Biochemist: The target is an alphaproteobacterial flavodoxin: MKKITFSLCAALALCGAADARDLVAYYSRSGNTEIVAKKIAEITGADLYRIETADANHYPADYTETTVVAKQEITDGTLPAINATPDMSQYDTIYVGTPCWWGTMASPVRTFLTNNNFDGKTIAPFDTHGGSGAGNVFTDIEKLTPNATHRDGVAIYGASASSSDDTLKAWIDNNK

The starting minibinder is: QEEHKEFIIEELGVSEEEVEEKFSSFEKGADLLVELINKYKDKDPEKYKKLLEILRDYLKTYEKKHGGPLDYE

The two are predicted to dock like this:
């Protein structure tokens, strides 16, 4: 009754009392999504994980050539390999950030969502765009993560990324 | 703009009917240009570079009219 009971209660308390952490997982090509991601991490205290293609040359340096590679990946469902993912078991809420590419998420974000398990986690998506809003970004994220809880997404005009603080705070505080 | 369609028809042999259909919408026009770019990428450097210029102008024209429907950062 003494040591055995205490050890069992302590083990259960540690498992049940382990603080869930937040993660901001994002891909950013030219920096707008990264600006928003860093602001979200500042507001929430979340860890940051920048998704990068495993091959640094996967996308060409030329912008127009990149749009061609991206269009073909989306059409074919090709998933570029990405950098190592952090231990996802420590995170309950994942802020998922992506630029809007051809009306959907960037392919490296699709790889991240496809290759990891989000069952029982909360996903809060954000995107940056050139004026079109989110397109199908949020619905496509939901399709890839059907057993997660999805919060309403936020779409940030990329040219206004540096001035998004109030919008992001309101979105985060809405606590859906 | 019409010069770009003429290049695709005359130099690349795409029918005038297909060009007019594809450029009737932004998405279809982009699909045709990407298809053609991939066709010539490792086969004809001059045509590849010209098609990239055409795509760049096509994307800028659309963004100017509609406020940037594609985020290319």
């Amino acid at each position: 009754m003494k040591k055995i009971t205490f050890s069992l209660c302590a083990a259960l308390a540690l498992c049940g009392a382990a603080d869930a952490r937040d993660l901001v997982a994002y891909y950013s090509r030219s920096g707008n999504t990264e600006i928003v991601a860093k602001k979200i991490a500042e507001i929430t205290g979340a860890d940051l994980y920048r998704i990068e293609t495993a091959d640094a040359n996967h996308y060409p340096a030329d912008y127009t050539e990149t749009t061609v590679v991206a269009k073909q990946e989306i059409t074919d469902g090709t998933l570029p390999a990405i950098n190592a993912t952090p231990d996802m078991s420590q995170y309950d809420t994942i802020y998922v950030g992506t630029p809007c590419w051809w009306g959907t998420m960037a392919s490296p974000v699709r790889t991240f969502l496809t290759n990891n398990n989000f069952d029982g986690k909360t996903i809060a998506p954000f995107d940056t765009h050139g004026g079109s809003g989110a397109g199908n970004v949020f619905t496509d994220i939901e399709k890839l993560t059907p057993n997660a809880t999805h919060r309403d997404g936020v779409a940030i005009y990329g040219a206004s990324a540096s001035s998004s603080d109030d919008t992001l705070k309101a979105w985060i505080d809405n606590n859906k | 703009q019409e010069e770009h369609k003429e290049f695709i028809i005359e130099e690349l042999g795409v029918s005038e009917e297909e060009v007019e259909e594809k450029f009737s919408s932004f998405e279809k026009g982009a699909d045709l240009l990407v298809e053609l770019i991939n066709k010539y990428k490792d086969k004809d450097p001059e045509k590849y570079k010209k098609l990239l210029e055409i795509l760049r102008d096509y994307l800028k024209t659309y963004e100017k009219k509609h406020g940037g429907p594609l985020d290319y950062e």

Where do they meet?

Structural biologist: Every structure and effect here is computed, not measured. The binder's third and fourth helices cover the target's Thr64 to Gln72 helix and Trp102, while its tail reaches the target's Ser30, Cys100 and Thr128. Each mutant edits the best binder so far, the reference.

Biochemist: Do serine in place of Asp31 and lysine in place of Glu35 weaken or strengthen association?

Structural biologist: Neither, by prediction. Asp31's salt bridge to target Lys71 goes, but binder Glu27 forms one, perhaps compensating. Position 35 has no lasting contact either way.

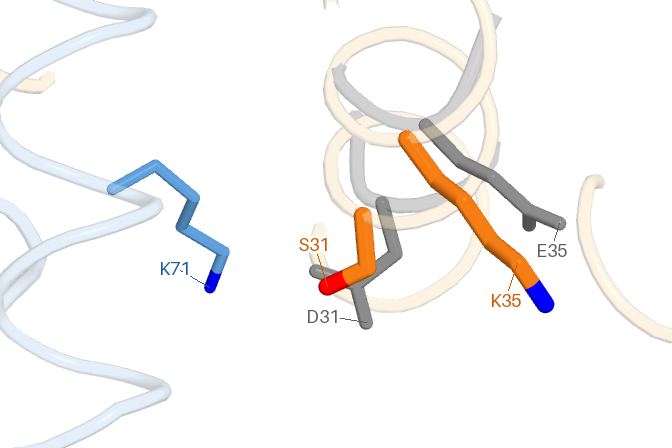
Serine in place of Asp31 and lysine in place of Glu35, with target Lys71; old side chains are gray, new orange, target residues blue. Here and below, any dashes link polar atoms that lie close in one sampled model; the text goes by what most predictions agree on, which may be fewer bonds.

Biochemist: Is binding tighter with threonine in place of Asn38, asparagine in place of Leu59 and glutamine in place of Glu73?

Structural biologist: No, predicted binding is weaker. Thr38 still hydrogen-bonds target Gln72, and Gln73's backbone holds target Ser30. Polar Asn59 loses leucine's packing against target Thr67, a plausible cost.

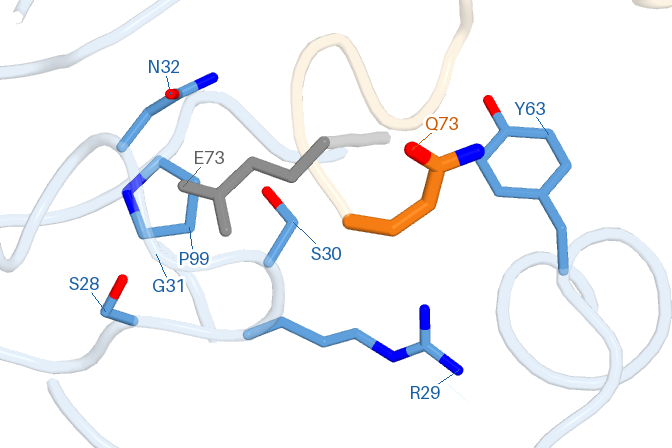
Glutamine in place of Glu73, with target Arg29 and Ser30.

Biochemist: My colleague expects poorer binding from glutamine in place of Gly68, histidine in place of Tyr72 and glutamine in place of Glu73. Do you?

Structural biologist: No, modelled binding is comparable. His72 gives up packing against target Tyr63, and Gln73 only grazes target Ser30. Position 68 stays peripheral. The contacts don't explain this tolerance.

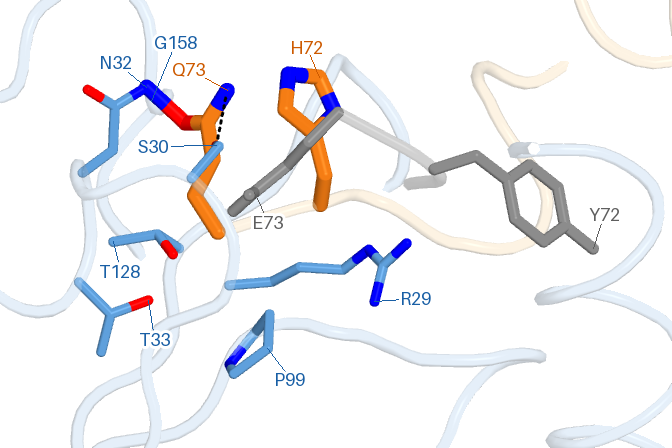
Glutamine in place of Glu73 and histidine in place of Tyr72, with target Ser30.

Biochemist: Gain, loss or no change from tyrosine in place of Leu52, serine in place of Gly67 and threonine in place of Glu73?

Structural biologist: A predicted loss, despite new hydrogen bonds from Tyr52 to target Asp62 and Thr73 to target Asn32. Position 67 remains marginal. Perhaps a ring fits less well than leucine against target Glu65.

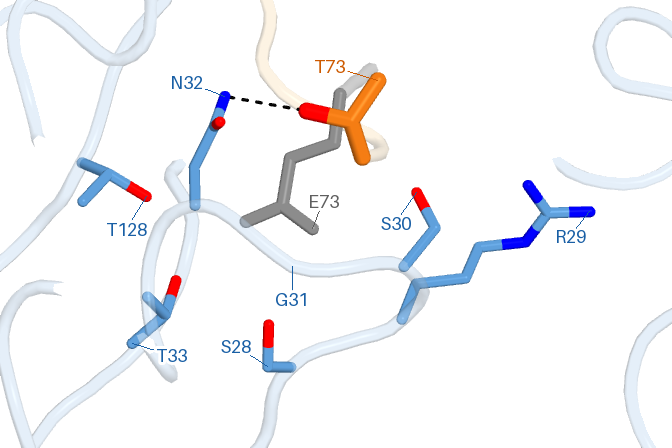
Threonine in place of Glu73, with target Ser30 and Asn32.

Biochemist: Tell me what asparagine in place of Arg56, serine in place of Gly68 and leucine in place of Tyr72 do to affinity.

Structural biologist: They leave computed affinity about unchanged. Asn56 swaps packing for a hydrogen bond at target Thr64, Ser68 engages target Gly130 and Ser132, and Leu72 reaches beyond target Tyr63 to Trp101. Extra contacts needn't help.

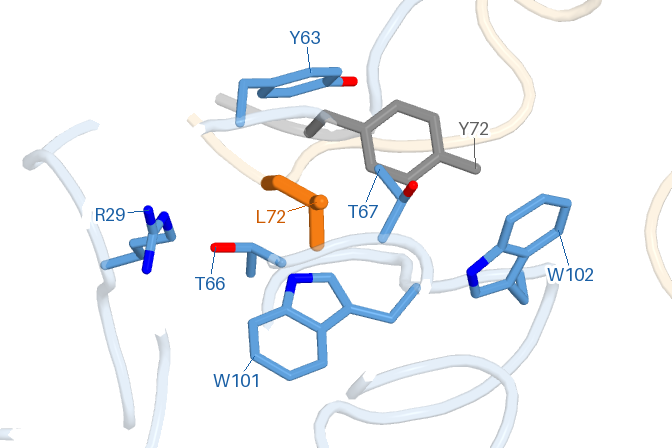
Leucine in place of Tyr72, with target Tyr63 and Trp101.

Biochemist: Do valine in place of Leu55 and arginine in place of Glu73 weaken or strengthen association?

Structural biologist: They are predicted to weaken it. Val55 still meets target Thr64, but Arg73 reverses a charge and releases target Ser30. Gln73 loosened that contact harmlessly, so the shorter valine may contribute.

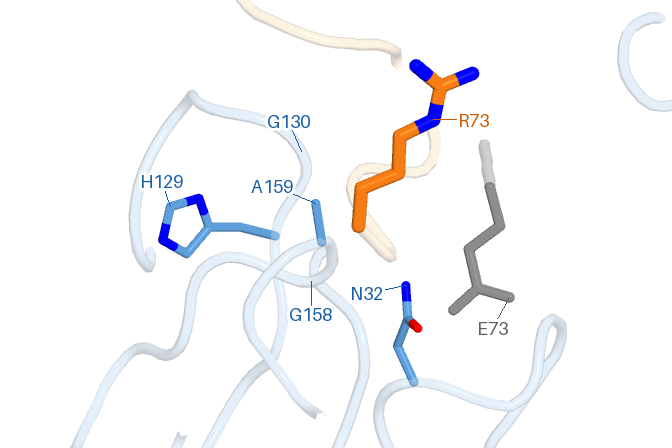
Arginine in place of Glu73, with target Asn32.

Biochemist: Is binding tighter with arginine in place of Glu27, lysine in place of Tyr48 and alanine in place of Leu70?

Structural biologist: No, modelled binding is weaker. Lys48, despite its complementary charge, doesn't replace tyrosine's hydrogen bond to target Glu65. Arg27 leaves target Lys71, possibly repelled, while binder Ala70 settles against target Trp101.

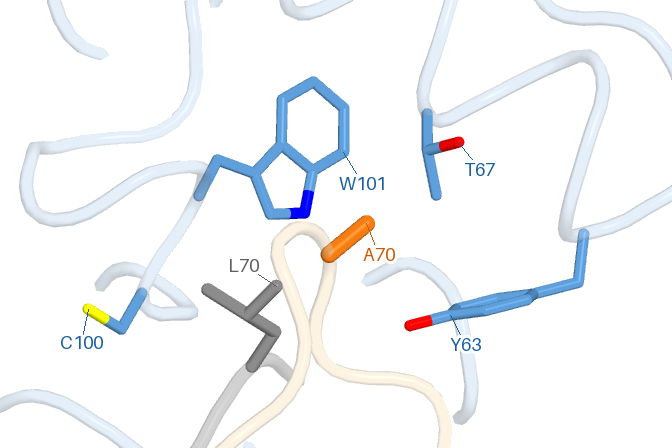
Alanine in place of Leu70, with target Trp101.

Biochemist: My colleague suspects phenylalanine in place of Asn38 and alanine in place of Leu70 impair binding. True?

Structural biologist: The prediction agrees. Phe38 lies against target Val68 and Gln72 but cannot make asparagine's hydrogen bond, and position 70 loses its faint contacts. Either could matter.

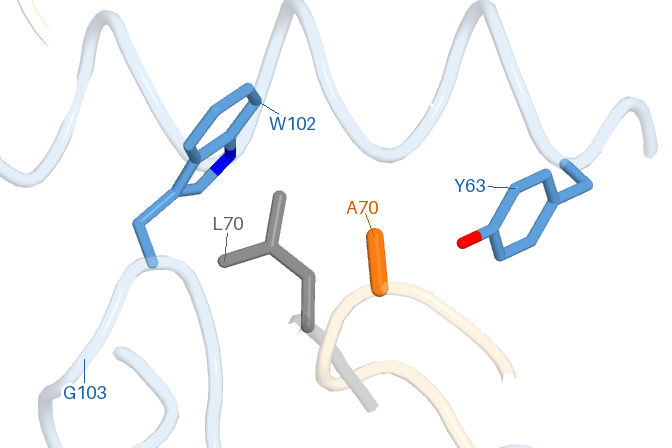
Alanine in place of Leu70, with target Trp102.

Biochemist: Gain, loss or no change from lysine in place of Tyr48 and phenylalanine in place of Leu52?

Structural biologist: A large predicted loss. The hydrogen bond to target Glu65 disappears again, while Phe52 keeps leucine's contact there. Losing a polar anchor while adding bulk may spoil that patch.

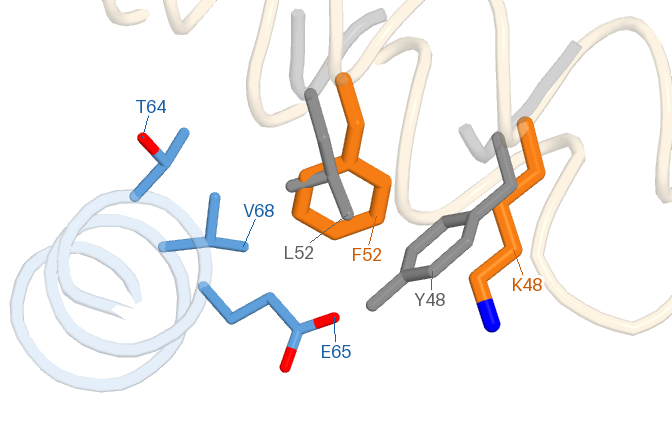
Phenylalanine in place of Leu52 and lysine in place of Tyr48, with target Glu65.

Biochemist: Tell me how isoleucine in place of Val34, valine in place of Leu59 and asparagine in place of Asp71 affect affinity.

Structural biologist: They lower predicted affinity. Ile34 keeps valine's contacts, but Val59 moves from target Thr67 to Trp102, and Asn71 abandons target Cys100 and Thr128 for Tyr63, Thr67 and Trp102. Binder Leu55 also leaves target Thr64, suggesting a poorly seated fourth helix.

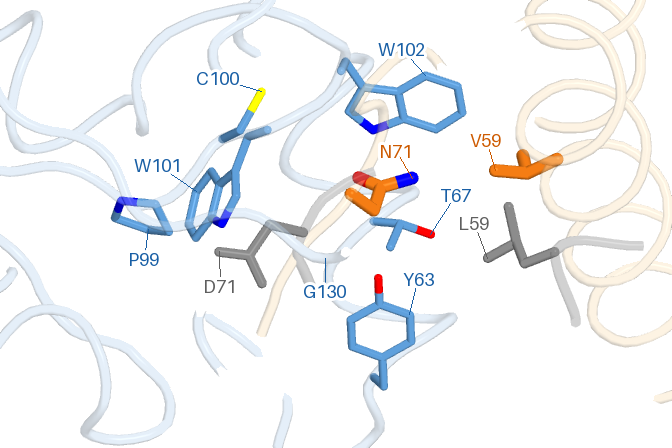
Asparagine in place of Asp71 and valine in place of Leu59, with target Thr67 and Trp102.

Biochemist: Do methionine in place of Ala30 and tyrosine in place of Pro69 weaken or strengthen association?

Structural biologist: They weaken it greatly, by prediction. Met30 keeps alanine's contact with target Trp102, and position 69, previously free, joins it. Two large side chains may crowd that ring.

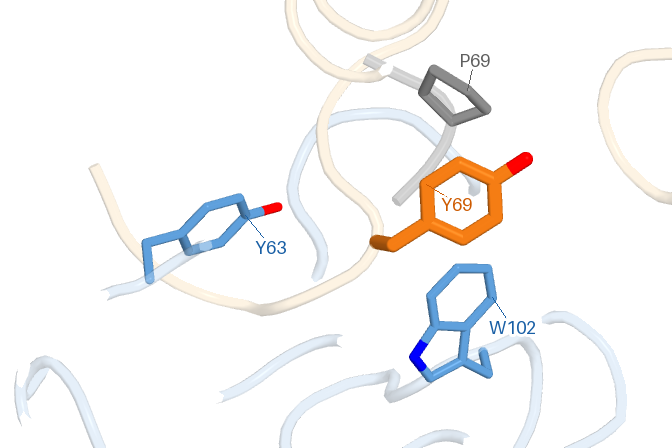
Tyrosine in place of Pro69, with target Tyr63 and Trp102.

Biochemist: Is binding tighter with glutamate in place of Ala30 and valine in place of Ile37?

Structural biologist: No, computed binding is far weaker. Both keep their target partners, but Glu30 brings bulk and charge to Trp102, probably a poor match, and Val37 offers Val68 less nonpolar surface.

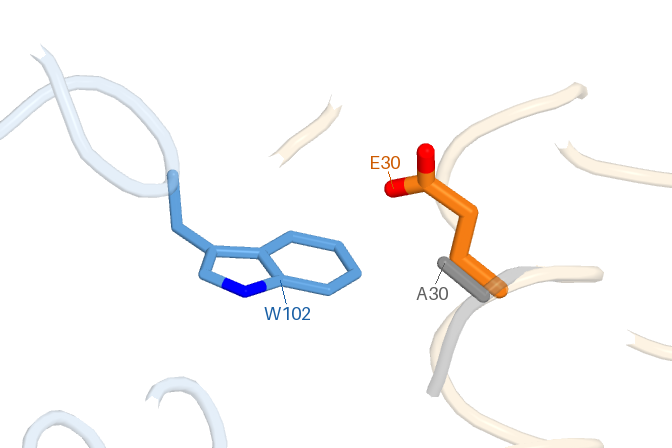
Glutamate in place of Ala30, with target Trp102.

Biochemist: My colleague expects poorer binding from asparagine in place of Asp31, tyrosine in place of Asp71 and aspartate in place of Tyr72. Your opinion?

Structural biologist: No, predicted binding is stronger, and this mutant becomes the reference. The pose shifts and the tail residues roughly trade roles. Tyr71 nestles among target Tyr63, Thr67, Ala70 and Trp101, a likely home for a ring. Asp72 takes over the backbone bond to target Cys100 and hydrogen-bonds Gly130. Asn31 holds target Lys71 by a hydrogen bond instead of a salt bridge. No edit can be credited alone.

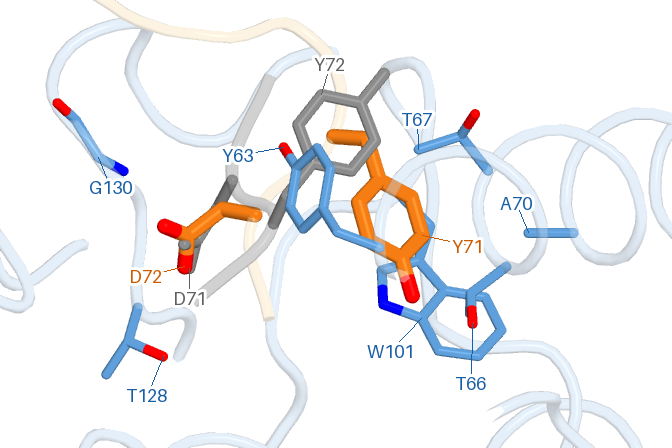
Tyrosine in place of Asp71 and aspartate in place of Tyr72, with target Tyr63, Trp101 and Gly130.

Biochemist: Gain, loss or no change from alanine in place of Tyr48 and phenylalanine in place of both Leu59 and Leu70?

Structural biologist: A large modelled loss. Ala48 cannot reach target Glu65, and the binder shifts. Phe59 leaves target Trp102, while Phe70 loses its backbone bond there and takes up binder Tyr71's partners, suggesting competing rings.

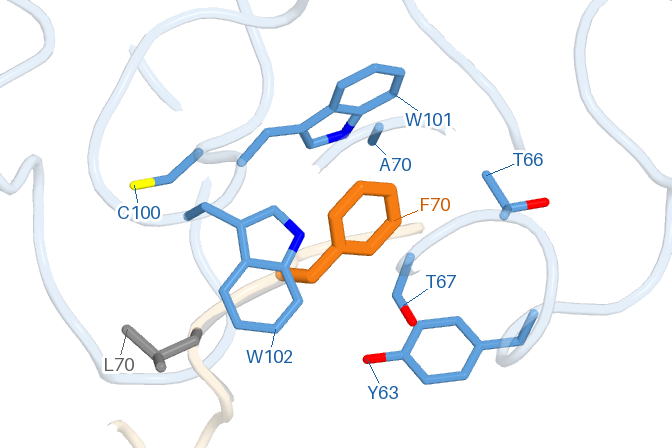
Phenylalanine in place of Leu70, with target Tyr63 and Trp101.

Biochemist: Tell me what phenylalanine in place of Leu52 and valine in place of both Leu59 and Leu70 do to affinity.

Structural biologist: They lower predicted affinity sharply. Val70 and Phe52 keep their contacts, but shorter Val59 loses target Thr67. Binder Tyr48 also releases target Glu65, perhaps displaced by Phe52.

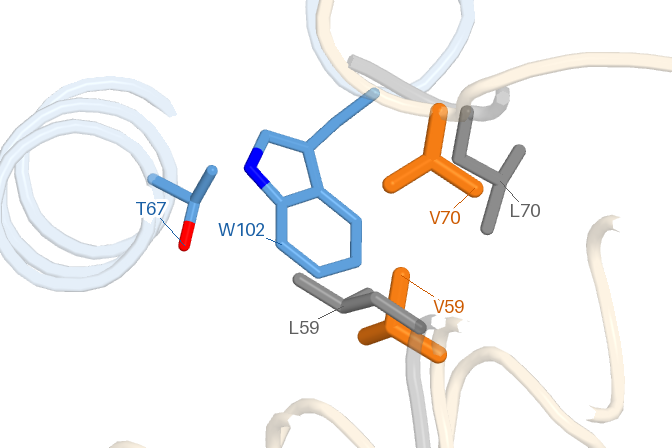
Valine in place of Leu70 and Leu59, with target Thr67 and Trp102.

Biochemist: Do asparagine in place of Leu70, arginine in place of Tyr71 and serine in place of Asp72 weaken or strengthen association?

Structural biologist: They weaken modelled association greatly. Asn70 loses the backbone bond to target Trp102, Arg71 retains only target Tyr63, and Ser72 slides from target Cys100 toward Thr128. Polar residues at 70 and 71 probably suit this aromatic surface poorly.

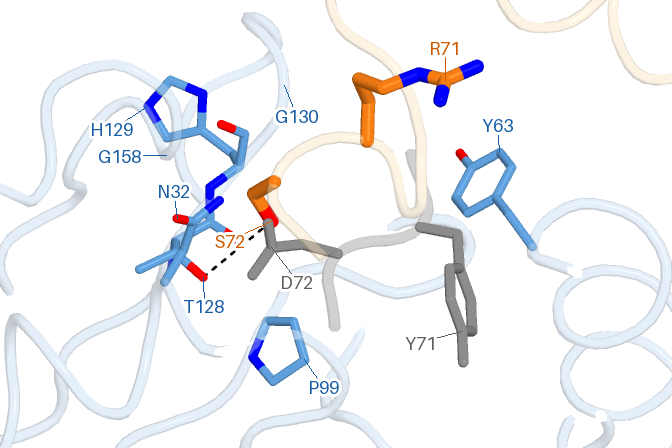
Arginine in place of Tyr71 and serine in place of Asp72, with target Tyr63 and Thr128.

Biochemist: Is binding tighter with isoleucine in place of Leu70 and glutamine in place of Asp72?

Structural biologist: Yes, predicted binding is tighter, making this the reference. Both positions keep their contacts, and binder Tyr71 adds target Thr66. Branched isoleucine might steady the tail, or neutral glutamine be easier to bury; the contacts don't decide.

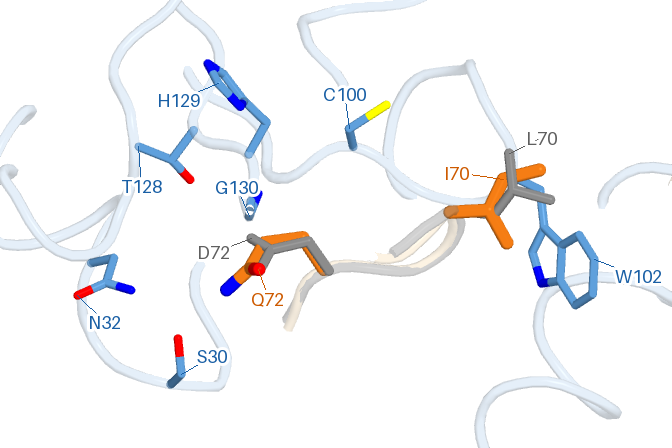
Glutamine in place of Asp72 and isoleucine in place of Leu70, with target Cys100, Trp102 and Gly130.

Biochemist: Which design is best overall?

Structural biologist: That one, predicted to bind far better than the start. It carries Asn31, Ile70, Tyr71 and Gln72: QEEHKEFIIEELGVSEEEVEEKFSSFEKGANLLVELINKYKDKDPEKYKKLLEILRDYLKTYEKKHGGPIYQE

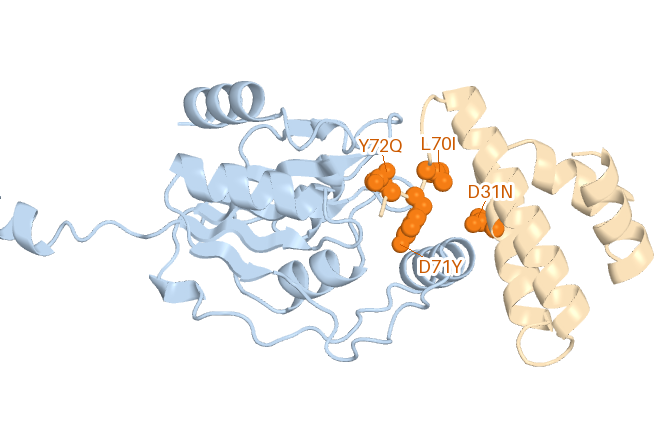
The final complex, target pale blue and binder pale orange, with changed side chains as orange spheres.

Biochemist: What does this target want?

Structural biologist: The predictions favor aliphatic side chains along its helix: binder Val34 and Ile37 on target Val68, and leucines at 52, 55 and 59 over target Thr64, Glu65 and Thr67. Binder Asn38 and Tyr48 add hydrogen bonds to target Gln72 and Glu65, and small Ala30 accommodates target Trp102.

In the tail, they favor isoleucine at 70, tyrosine at 71 and glutamine at 72, with backbone bonds to target Cys100 through Trp102, and Glu73 pairing with target Arg29.

They disfavor enlarging binder Ala30, replacing Tyr48 or Leu59, rings at 52, and an all-polar stretch from 70 to 72, though each warning rests on combined edits.